Mutations in a nanobody designed against a bacterial plasmid stabilization protein

A phenylalanine on a helix, flanked by leucine and isoleucine side chains, marked the site on the target, a bacterial plasmid stabilization protein. Polar and charged residues bordered this hydrophobic patch. All structures and effects on binding described here were predicted by computation, and none was measured.

Target sequence: MKFIIRSTARQDILNQFIYLIDQGVPNVASRFVDAVDETISRLTKQPNIGMPKKLKNPRLQGIRKWPVKGFEVVWIYYLVTKDALRVIRVLHGKRDINRILDSERD

Starting nanobody (VHH) sequence: QVQLVETGGGLVQPGGSLRLSCTASGFDDEYEVMTWYRQAPGKQRELVAVIISDDGRTNYTDSVRGRFTISRDNTKNMVYLQMNSLKPEDTAVYYCNVFLADSWGQGTQVTVSS

Computed backbone of the complex, before any changes:
Amino acid sequence: MKFIIRSTARQDILNQFIYLIDQGVPNVASRFVDAVDETISRLTKQPNIGMPKKLKNPRLQGIRKWPVKGFEVVWIYYLVTKDALRVIRVLHGKRDINRILDSERD
Amino acid sequence: QVQLVETGGGLVQPGGSLRLSCTASGFDDEYEVMTWYRQAPGKQRELVAVIISDDGRTNYTDSVRGRFTISRDNTKNMVYLQMNSLKPEDTAVYYCNVFLADSWGQGTQVTVSS
């Protein structure tokens, strides 16, 4: 299936990338981006492997989460439509995920 | 399809300057994140610089910080890399990319030699 990375998810990925650059580990930053790409590719082939996440936000009904391979503290939050896998957010697990996603506009 | 065209490379002496240009086209969505990478012979492509168009935030790998500047002209959909104080180790083919895109241009050769 096709995939779409929402602008907020793209910003999430970039912010994590820049964080790693700022920590002085540009090789890890580059590997993180590769890992995100590989993980999304896997999800497009097996979209139902993600764990369902219950939220109060009805716009994100059916949202699933899956960790970034090799960076398992970082999770991809996505929706599956008939046509595409939609990457909604890419968030560090220490963040208040429910608060963030409950306020998300689709 | 994203189409990427890099220009502005050339031969320059150590301590010199070059300005690379990148045009990205081929999709309707706004280009929010642009990157420059470089690849020396026999090495993997490595990150050089990043710009986020929404807030203008930039970042650089340590080896070029303070010498290279990434910028963007949204009116022309152009991204630039100003390279100052060039060193022989900056010799590489330079590529621009839209962040998370799956296509690459031909690149532009930068050679820093005495």
């Amino acid at each position: 299936m096709k995939f779409i990375i929402r602008s907020t998810a793209r910003q999430d990925i970039l912010n994590q990338f820049i964080y790693l650059i700022d920590q002085g580990v540009p090789n890890v930053a580059s590997r993180f981006v590769d890992a995100v790409d590989e993980t999304i590719s896997r999800l497009t082939k097996q979209p139902n492997i993600g764990m369902p996440k219950k939220l109060k936000n009805p716009r994100l009904q059916g949202i699933r989460k899956w960790p970034v391979k090799g960076f398992e503290v970082v999770w991809i939050y996505y929706l599956v439509t008939k046509d595409a896998l939609r990457v909604i957010r890419v968030l560090h697990g220490k963040r208040d995920i429910n608060r963030i996603l409950d306020s998300e506009r689709d | 399809q994203v189409q990427l065209v890099e220009t502005g490379g050339g031969l320059v002496q150590p301590g010199g300057s070059l300005r690379l240009s990148c045009t990205a086209s081929g999709f309707d969505d706004e280009y929010e994140v642009m990157t420059w990478y470089r690849q020396a012979p026999g090495k993997q492509r490595e990150l050089v610089a990043v710009i986020i168009s929404d807030d203008g935030r930039t970042n650089y790998t340590d080896s070029v910080r303070g010498r290279f500047t990434i910028s963007r002209d949204n009116t022309k959909n152009m991204v630039y890399l100003q390279m100052n104080s060039l060193k022989p180790e900056d010799t590489a083919v330079y590529y621009c990319n839209v962040f998370l895109a799956d296509s690459w241009g031909q690149g532009t050769q930068v050679t820093v030699s005495s």

Residues were numbered sequentially along each chain, without an antibody numbering scheme. At the start, the binder's framework residue Leu47 and CDR2 residue Val50 lay against the target's Phe17. In CDR3, Phe99 touched the target's Ile13, Leu14, Phe17 and Val33, and Leu100 touched Ile13. Each variant was made from, and compared with, the best design so far, called the parent sequence. Mutations always refer to the binder.

1. V50Y and R57A, both in CDR2, reduced predicted binding. Val50 had rested on the target's Phe17, and Arg57 had hydrogen-bonded to the target's Asn15. The variant had no reliable pose, so its contacts were unknown. Tyrosine may have been too bulky, and alanine could not supply the hydrogen bond, but the two effects could not be separated.

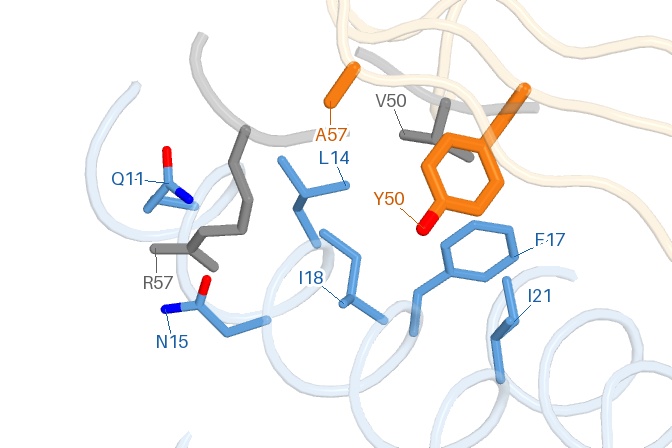
V50Y and R57A near the target's Leu14, Asn15 and Phe17, with old side chains in gray, new ones in orange and target residues in blue. Only one of the repeated predictions is pictured each time, with dashes for its possible hydrogen bonds; the discussion ignores those that don't recur across predictions.

2. With E32D and V33M in CDR1 and R57K in CDR2, the variant ranked worse. In the binder, Glu32 had grazed the target's Arg10, Val33 had packed against Leu14, and Arg57 had bonded to Asn15. Each mutation preserved charge or hydrophobicity while changing shape, yet no dependable complex emerged and the cause remained open.

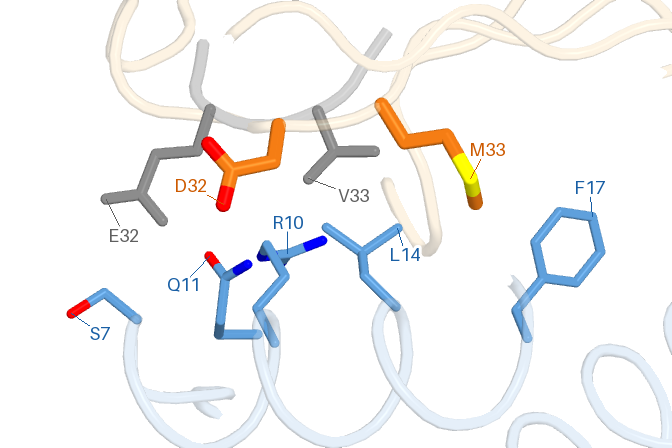
V33M and E32D near the target's Arg10, Leu14 and Phe17.

3. Predicted binding was weaker with V50E, R57D and F99L. The mutations put an acid where Val50 had met the target's Phe17, reversed the charge of Asn15's partner, and removed the Phe99 ring from the hydrophobic patch. Any of these could have been costly, and the variant could not be placed with confidence.

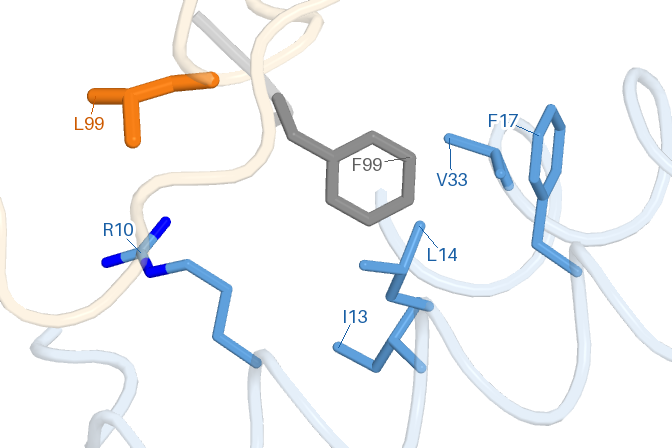
F99L laid onto the parent's pose, beside the target's Ile13, Leu14, Phe17 and Val33.

4. D29F in CDR1 and D54S in CDR2 improved predicted binding, and the variant became the parent sequence. Neither position touched the target consistently before or after, but the pose shifted. The binder's Tyr37 gained a hydrogen bond to the target's Asp37, and Leu47 reached the target's Val33. Meanwhile, the binder's Glu46 approached the like-charged Asp34, and Phe99 lost a backbone hydrogen bond to the target's Arg10. Removing two negative charges may have altered the loops or the overall electrostatics, though neither mutation was tested alone.

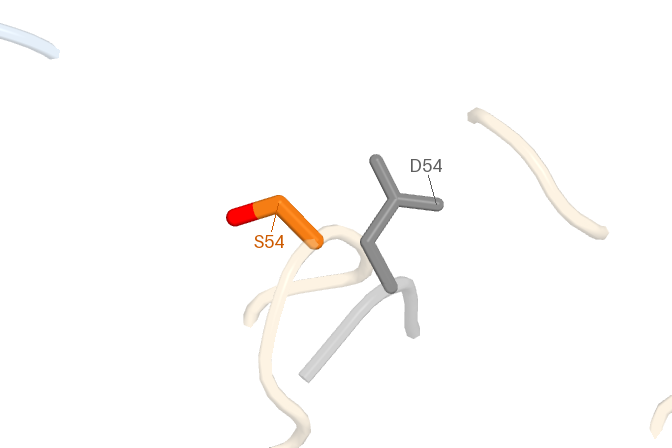
D54S, with the old binder laid onto the new pose and no target residue near enough to draw.

5. V50G made the modelled interaction much weaker. Glycine left no side chain where valine had covered the target's Phe17, and no credible pose was found. A packing gap or a more flexible backbone could have been responsible. Since the variants with tyrosine and glutamate here had also ranked worse, a compact hydrophobic residue seemed the best fit.

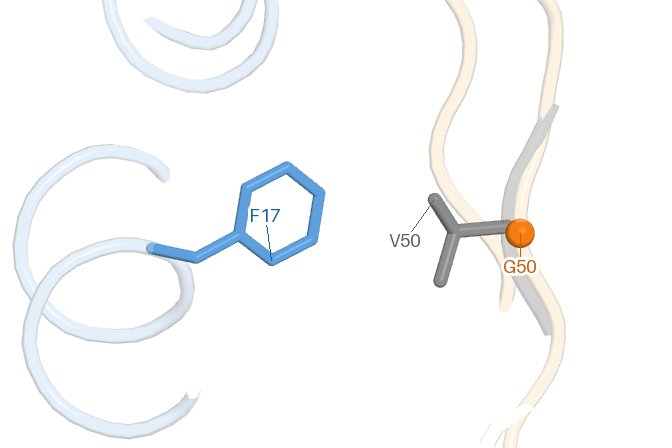
V50G laid onto the parent's pose, next to the target's Phe17.

6. The variant with E32L, I52Q and A101N ranked better and replaced the parent sequence. In CDR2, Ile52 had lain against the target's Ile18, whereas Gln52 lay against Leu14. Leu32 gave up the glutamate's faint contact with Arg10, and position 101 in CDR3 still had no steady partner. The pose moved again: Leu47 left the target's Val33 for Phe17 and Ile21, the binder's Asn59 met Ile18, and both the Tyr37 hydrogen bond and the Glu46 charge clash disappeared. Better coverage of the patch and less repulsion plausibly helped, but no single mutation could be credited.

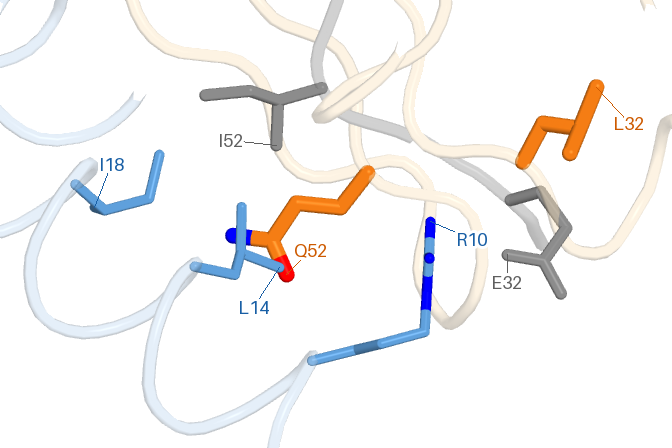
I52Q and E32L near the target's Arg10, Leu14 and Ile18.

7. F99L alone sharply reduced predicted binding. In the parent, Phe99 spanned the target's Ile13, Leu14, Phe17 and Val33, and its backbone again bonded to Arg10. The leucine variant had no reliable pose. Hydrophobicity alone was apparently insufficient, and the broad, flat ring probably filled this surface better.

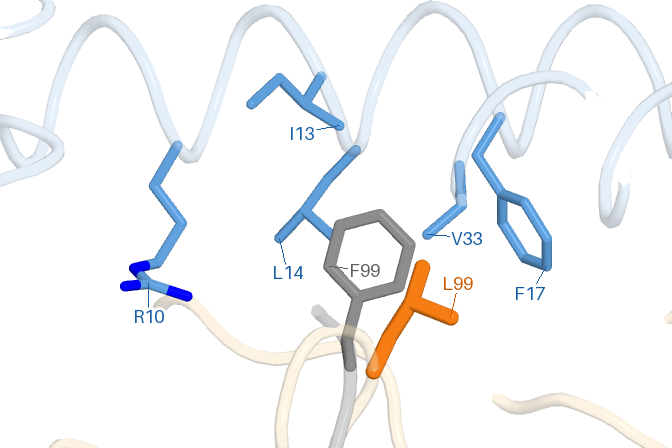
F99L among the target's Arg10, Ile13, Leu14, Phe17 and Val33.

8. R57Y, F99G and D102T together ranked far worse. Arg57 had no steady contact in this parent, and Asp102 in CDR3 only brushed the target's Asp37. With no trustworthy pose to inspect, loss of the Phe99 ring was the likeliest explanation, although the other mutations may have contributed.

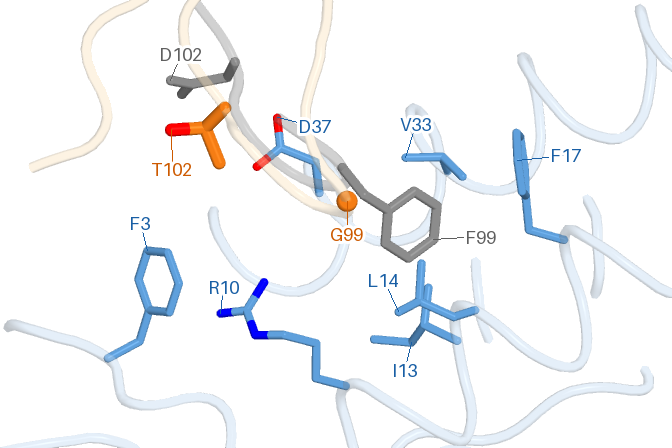
F99G and D102T near the target's Ile13, Leu14, Phe17, Val33 and Asp37.

9. Predicted binding was much weaker with R57S, and the complex could not be modelled confidently. The contacts did not explain this, because Arg57 had no consistent partner in the parent. Its length or positive charge may have mattered near the target's Asp22.

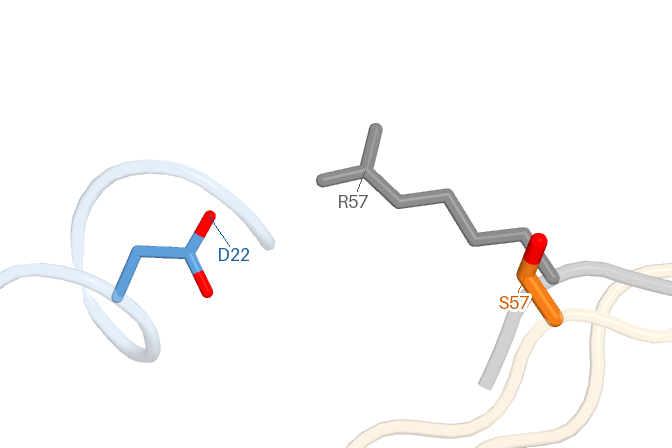
R57S near the target's Asp22.

10. L100F weakened the modelled interaction. Leu100 had packed against the target's Arg10 and Ile13. Phenylalanine kept Ile13, reached Ile5, Val33, Val36, Asp37 and Ile40, and made a backbone hydrogen bond to Arg10. The wider contact brought no benefit, perhaps because the rigid ring fitted less comfortably than leucine.

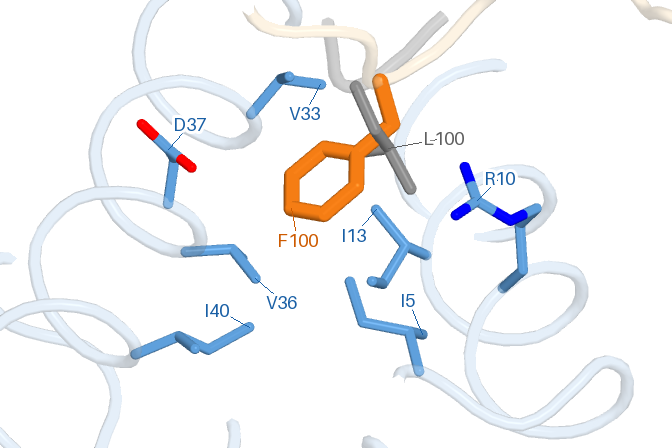
L100F among the target's Ile5, Arg10, Ile13, Val33, Val36, Asp37 and Ile40.

11. Combining F99L with L100G greatly reduced predicted binding. The pair removed both the ring that spanned the target's patch and the side chain that covered Arg10 and Ile13, and no dependable pose remained. F99L had been damaging alone, so the share due to glycine was unclear.

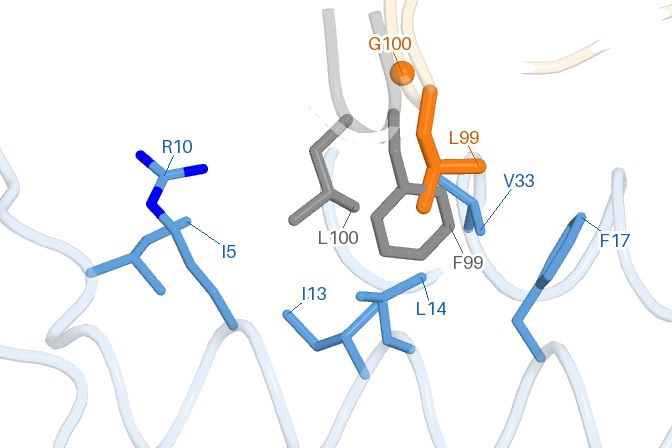
F99L and L100G near the target's Arg10, Ile13, Leu14 and Phe17.

12. The variant carrying Q52T, N59L and L100E ranked much worse. In CDR2, Gln52 had touched the target's Leu14, while Asn59 had packed on Ile18 and hydrogen-bonded to Asp22. A leucine side chain could not make that bond, and glutamate at position 100 brought a charge toward the target's hydrophobic Ile13. Both were plausible costs, but the pose was too uncertain to confirm either.

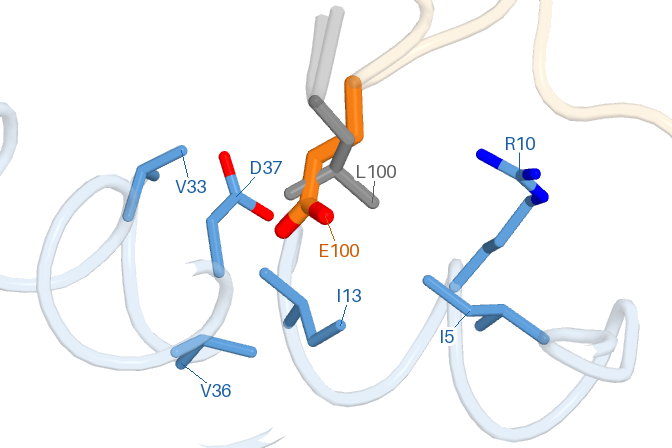
L100E near the target's Ile5, Arg10, Ile13 and Val33.

13. With N59H, F99Y and D102S, predicted binding was weaker. His59 stayed on the target's Ile18 but lost the bond to Asp22. Tyr99 kept its packing on Ile13, Leu14 and Phe17 and hydrogen-bonded to the backbone of Ile13 and Leu14, but lost the target's Val33 and the bond to Arg10. Ser102 only skimmed the target's Asp37, as aspartate had, and the binder's Tyr37 gained a bond to the target's Ser30. The new polar contacts apparently did not repay the losses, though no mutation was isolated.

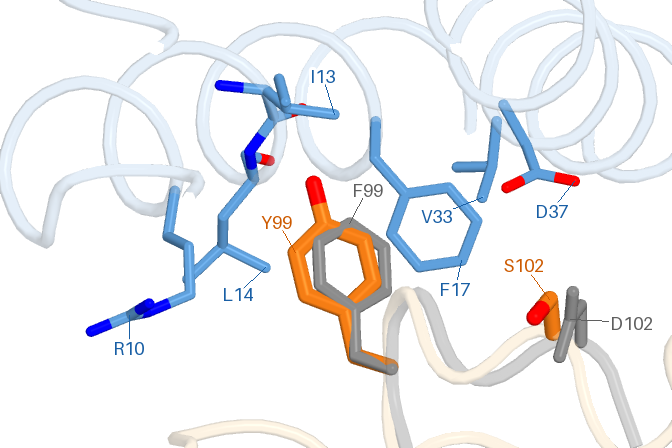
F99Y and D102S near the target's Ile13, Leu14, Phe17, Val33 and Asp37.

14. Q52W left the modelled interaction far weaker. Glutamine had rested on the target's Leu14, and the tryptophan variant had no convincing pose. Although the neighborhood was hydrophobic, the large indole may simply not have fitted.

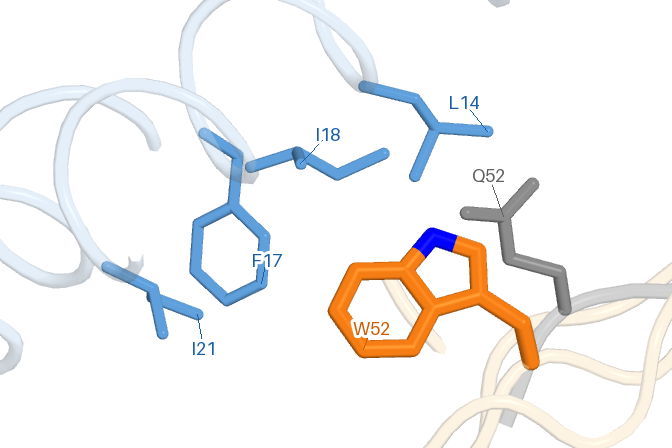
Q52W near the target's Leu14, Phe17, Ile18 and Ile21.

15. S53I in CDR2 improved predicted binding and was carried into the parent sequence. Neither serine nor isoleucine made steady contact with the target, so the contacts offered no explanation. The branched side chain may have steadied the loop.

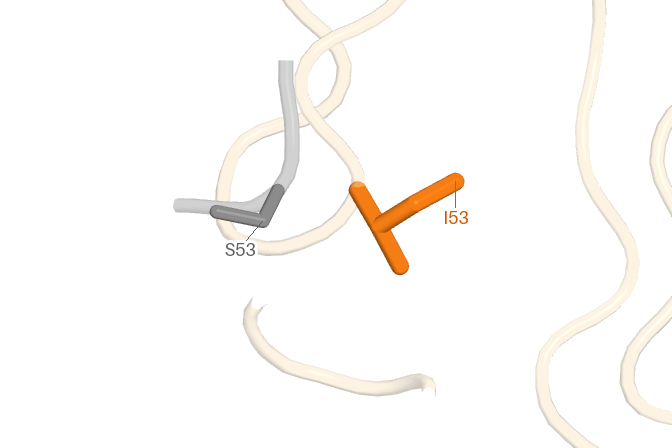
S53I, with no target residue close enough to be shown.

16. R57S, F99L and L100G made predicted binding much weaker. The binder moved to a different surface, where Ser57 touched the target's Met51 and bonded to Lys65, Leu99 lay on Trp66 and Pro67, and Gly100 grazed Glu72. CDR3 had left the patch around Phe17, suggesting that the original side chains helped to select that site.

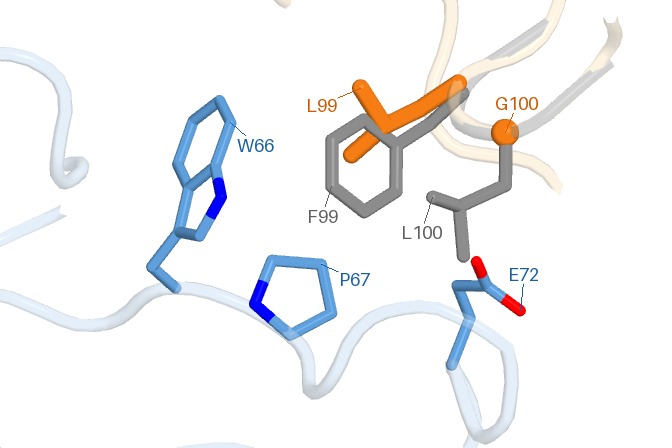
F99L and L100G, with the old binder laid onto the new pose, near the target's Trp66, Pro67 and Glu72.

17. L100G on its own ranked far worse and gave no reliable pose. Glycine removed the packing against the target's Arg10 and Ile13 and may also have loosened CDR3. Together with the phenylalanine result, this pointed to a preference for a medium-sized aliphatic side chain.

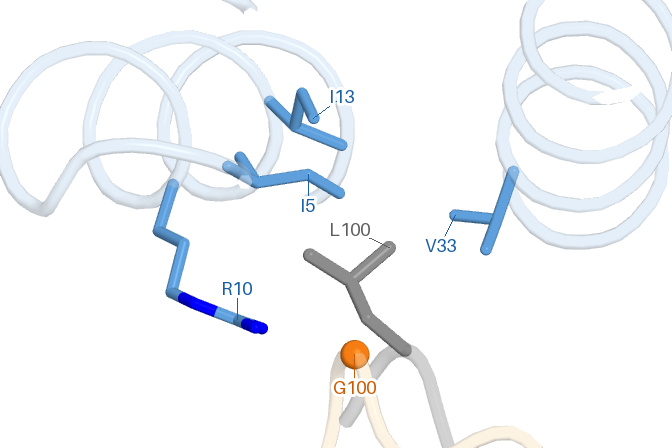
L100G near the target's Ile5, Arg10, Ile13 and Val33.

18. D102R strengthened the modelled interaction and gave a new parent sequence. Asp102 had no steady contact in the previous parent. Arginine formed a salt bridge with the target's Asp37, hydrogen-bonded to that residue's backbone and to Ser41, and packed against Phe3 and Asp37. Its long, positive side chain probably suited this acidic edge well enough to outweigh the loss of Leu47's contact with the target's Pro26 and Gln52's with Leu14.

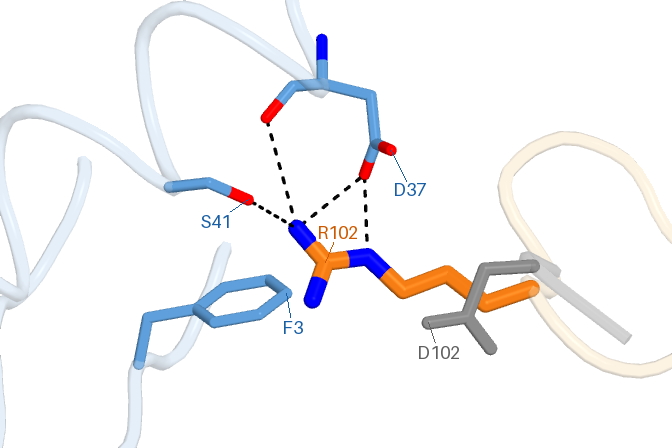
D102R beside the target's Phe3, Asp37 and Ser41.

19. F99L, now alongside Arg102, strongly reduced predicted binding. Leucine still touched the target's Leu14, Phe17 and Val33 but no longer reached Ile13. The binder's Leu100 traded Arg10 for the target's Val33, and Tyr37 bonded to the target's Ser30. The binder stayed on the site, but the smaller side chain evidently covered it less well.

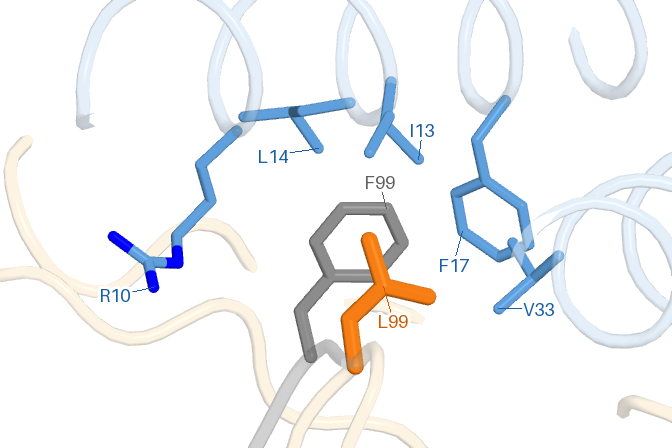
F99L beside the target's Arg10, Ile13, Leu14, Phe17 and Val33.

The best design was variant 18, which carried D29F, E32L, I52Q, S53I, D54S, A101N and D102R. It ranked far better than the start, and its interface was predicted with confidence.

Final nanobody sequence: QVQLVETGGGLVQPGGSLRLSCTASGFDFEYLVMTWYRQAPGKQRELVAVIQISDGRTNYTDSVRGRFTISRDNTKNMVYLQMNSLKPEDTAVYYCNVFLNRSWGQGTQVTVSS

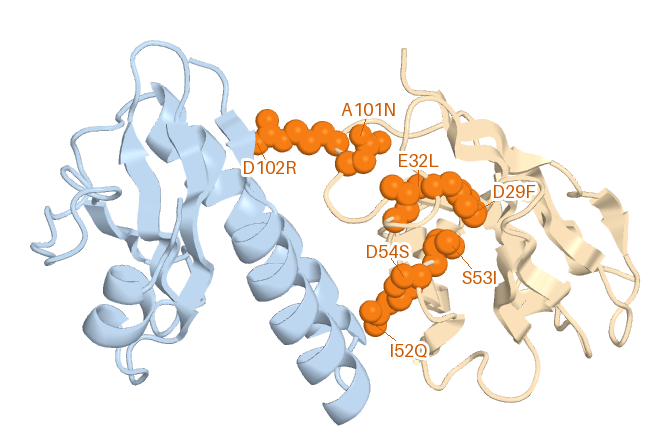
The final complex, with the target in pale blue, the binder in pale orange and side chains that differ from the start as orange spheres.

The predictions favored a closely fitted hydrophobic center. The binder's Phe99 supplied an aromatic ring across the target's Ile13, Leu14, Phe17 and Val33, and Leu100 supplied a medium aliphatic side chain against Arg10 and Ile13. The compact Val50 covered Phe17. Around them, the binder's Leu47 lay on Phe17 and Ile21, its Val33 on Leu14, and its Thr61 on Pro26.

At the rim, the predictions favored positive charges and hydrogen-bond donors facing the target's acids. The binder's Arg102 paired with the target's Asp37 and Ser41. In the final model, Arg57 formed a salt bridge with the target's Asp22, and Asn59 hydrogen-bonded to the same residue. Isoleucine was preferred to serine at binder position 53, despite making no steady contact. The predictions argued against shrinking positions 50, 99 or 100, placing tryptophan at 52 or phenylalanine at 100, and giving up the arginine at 57.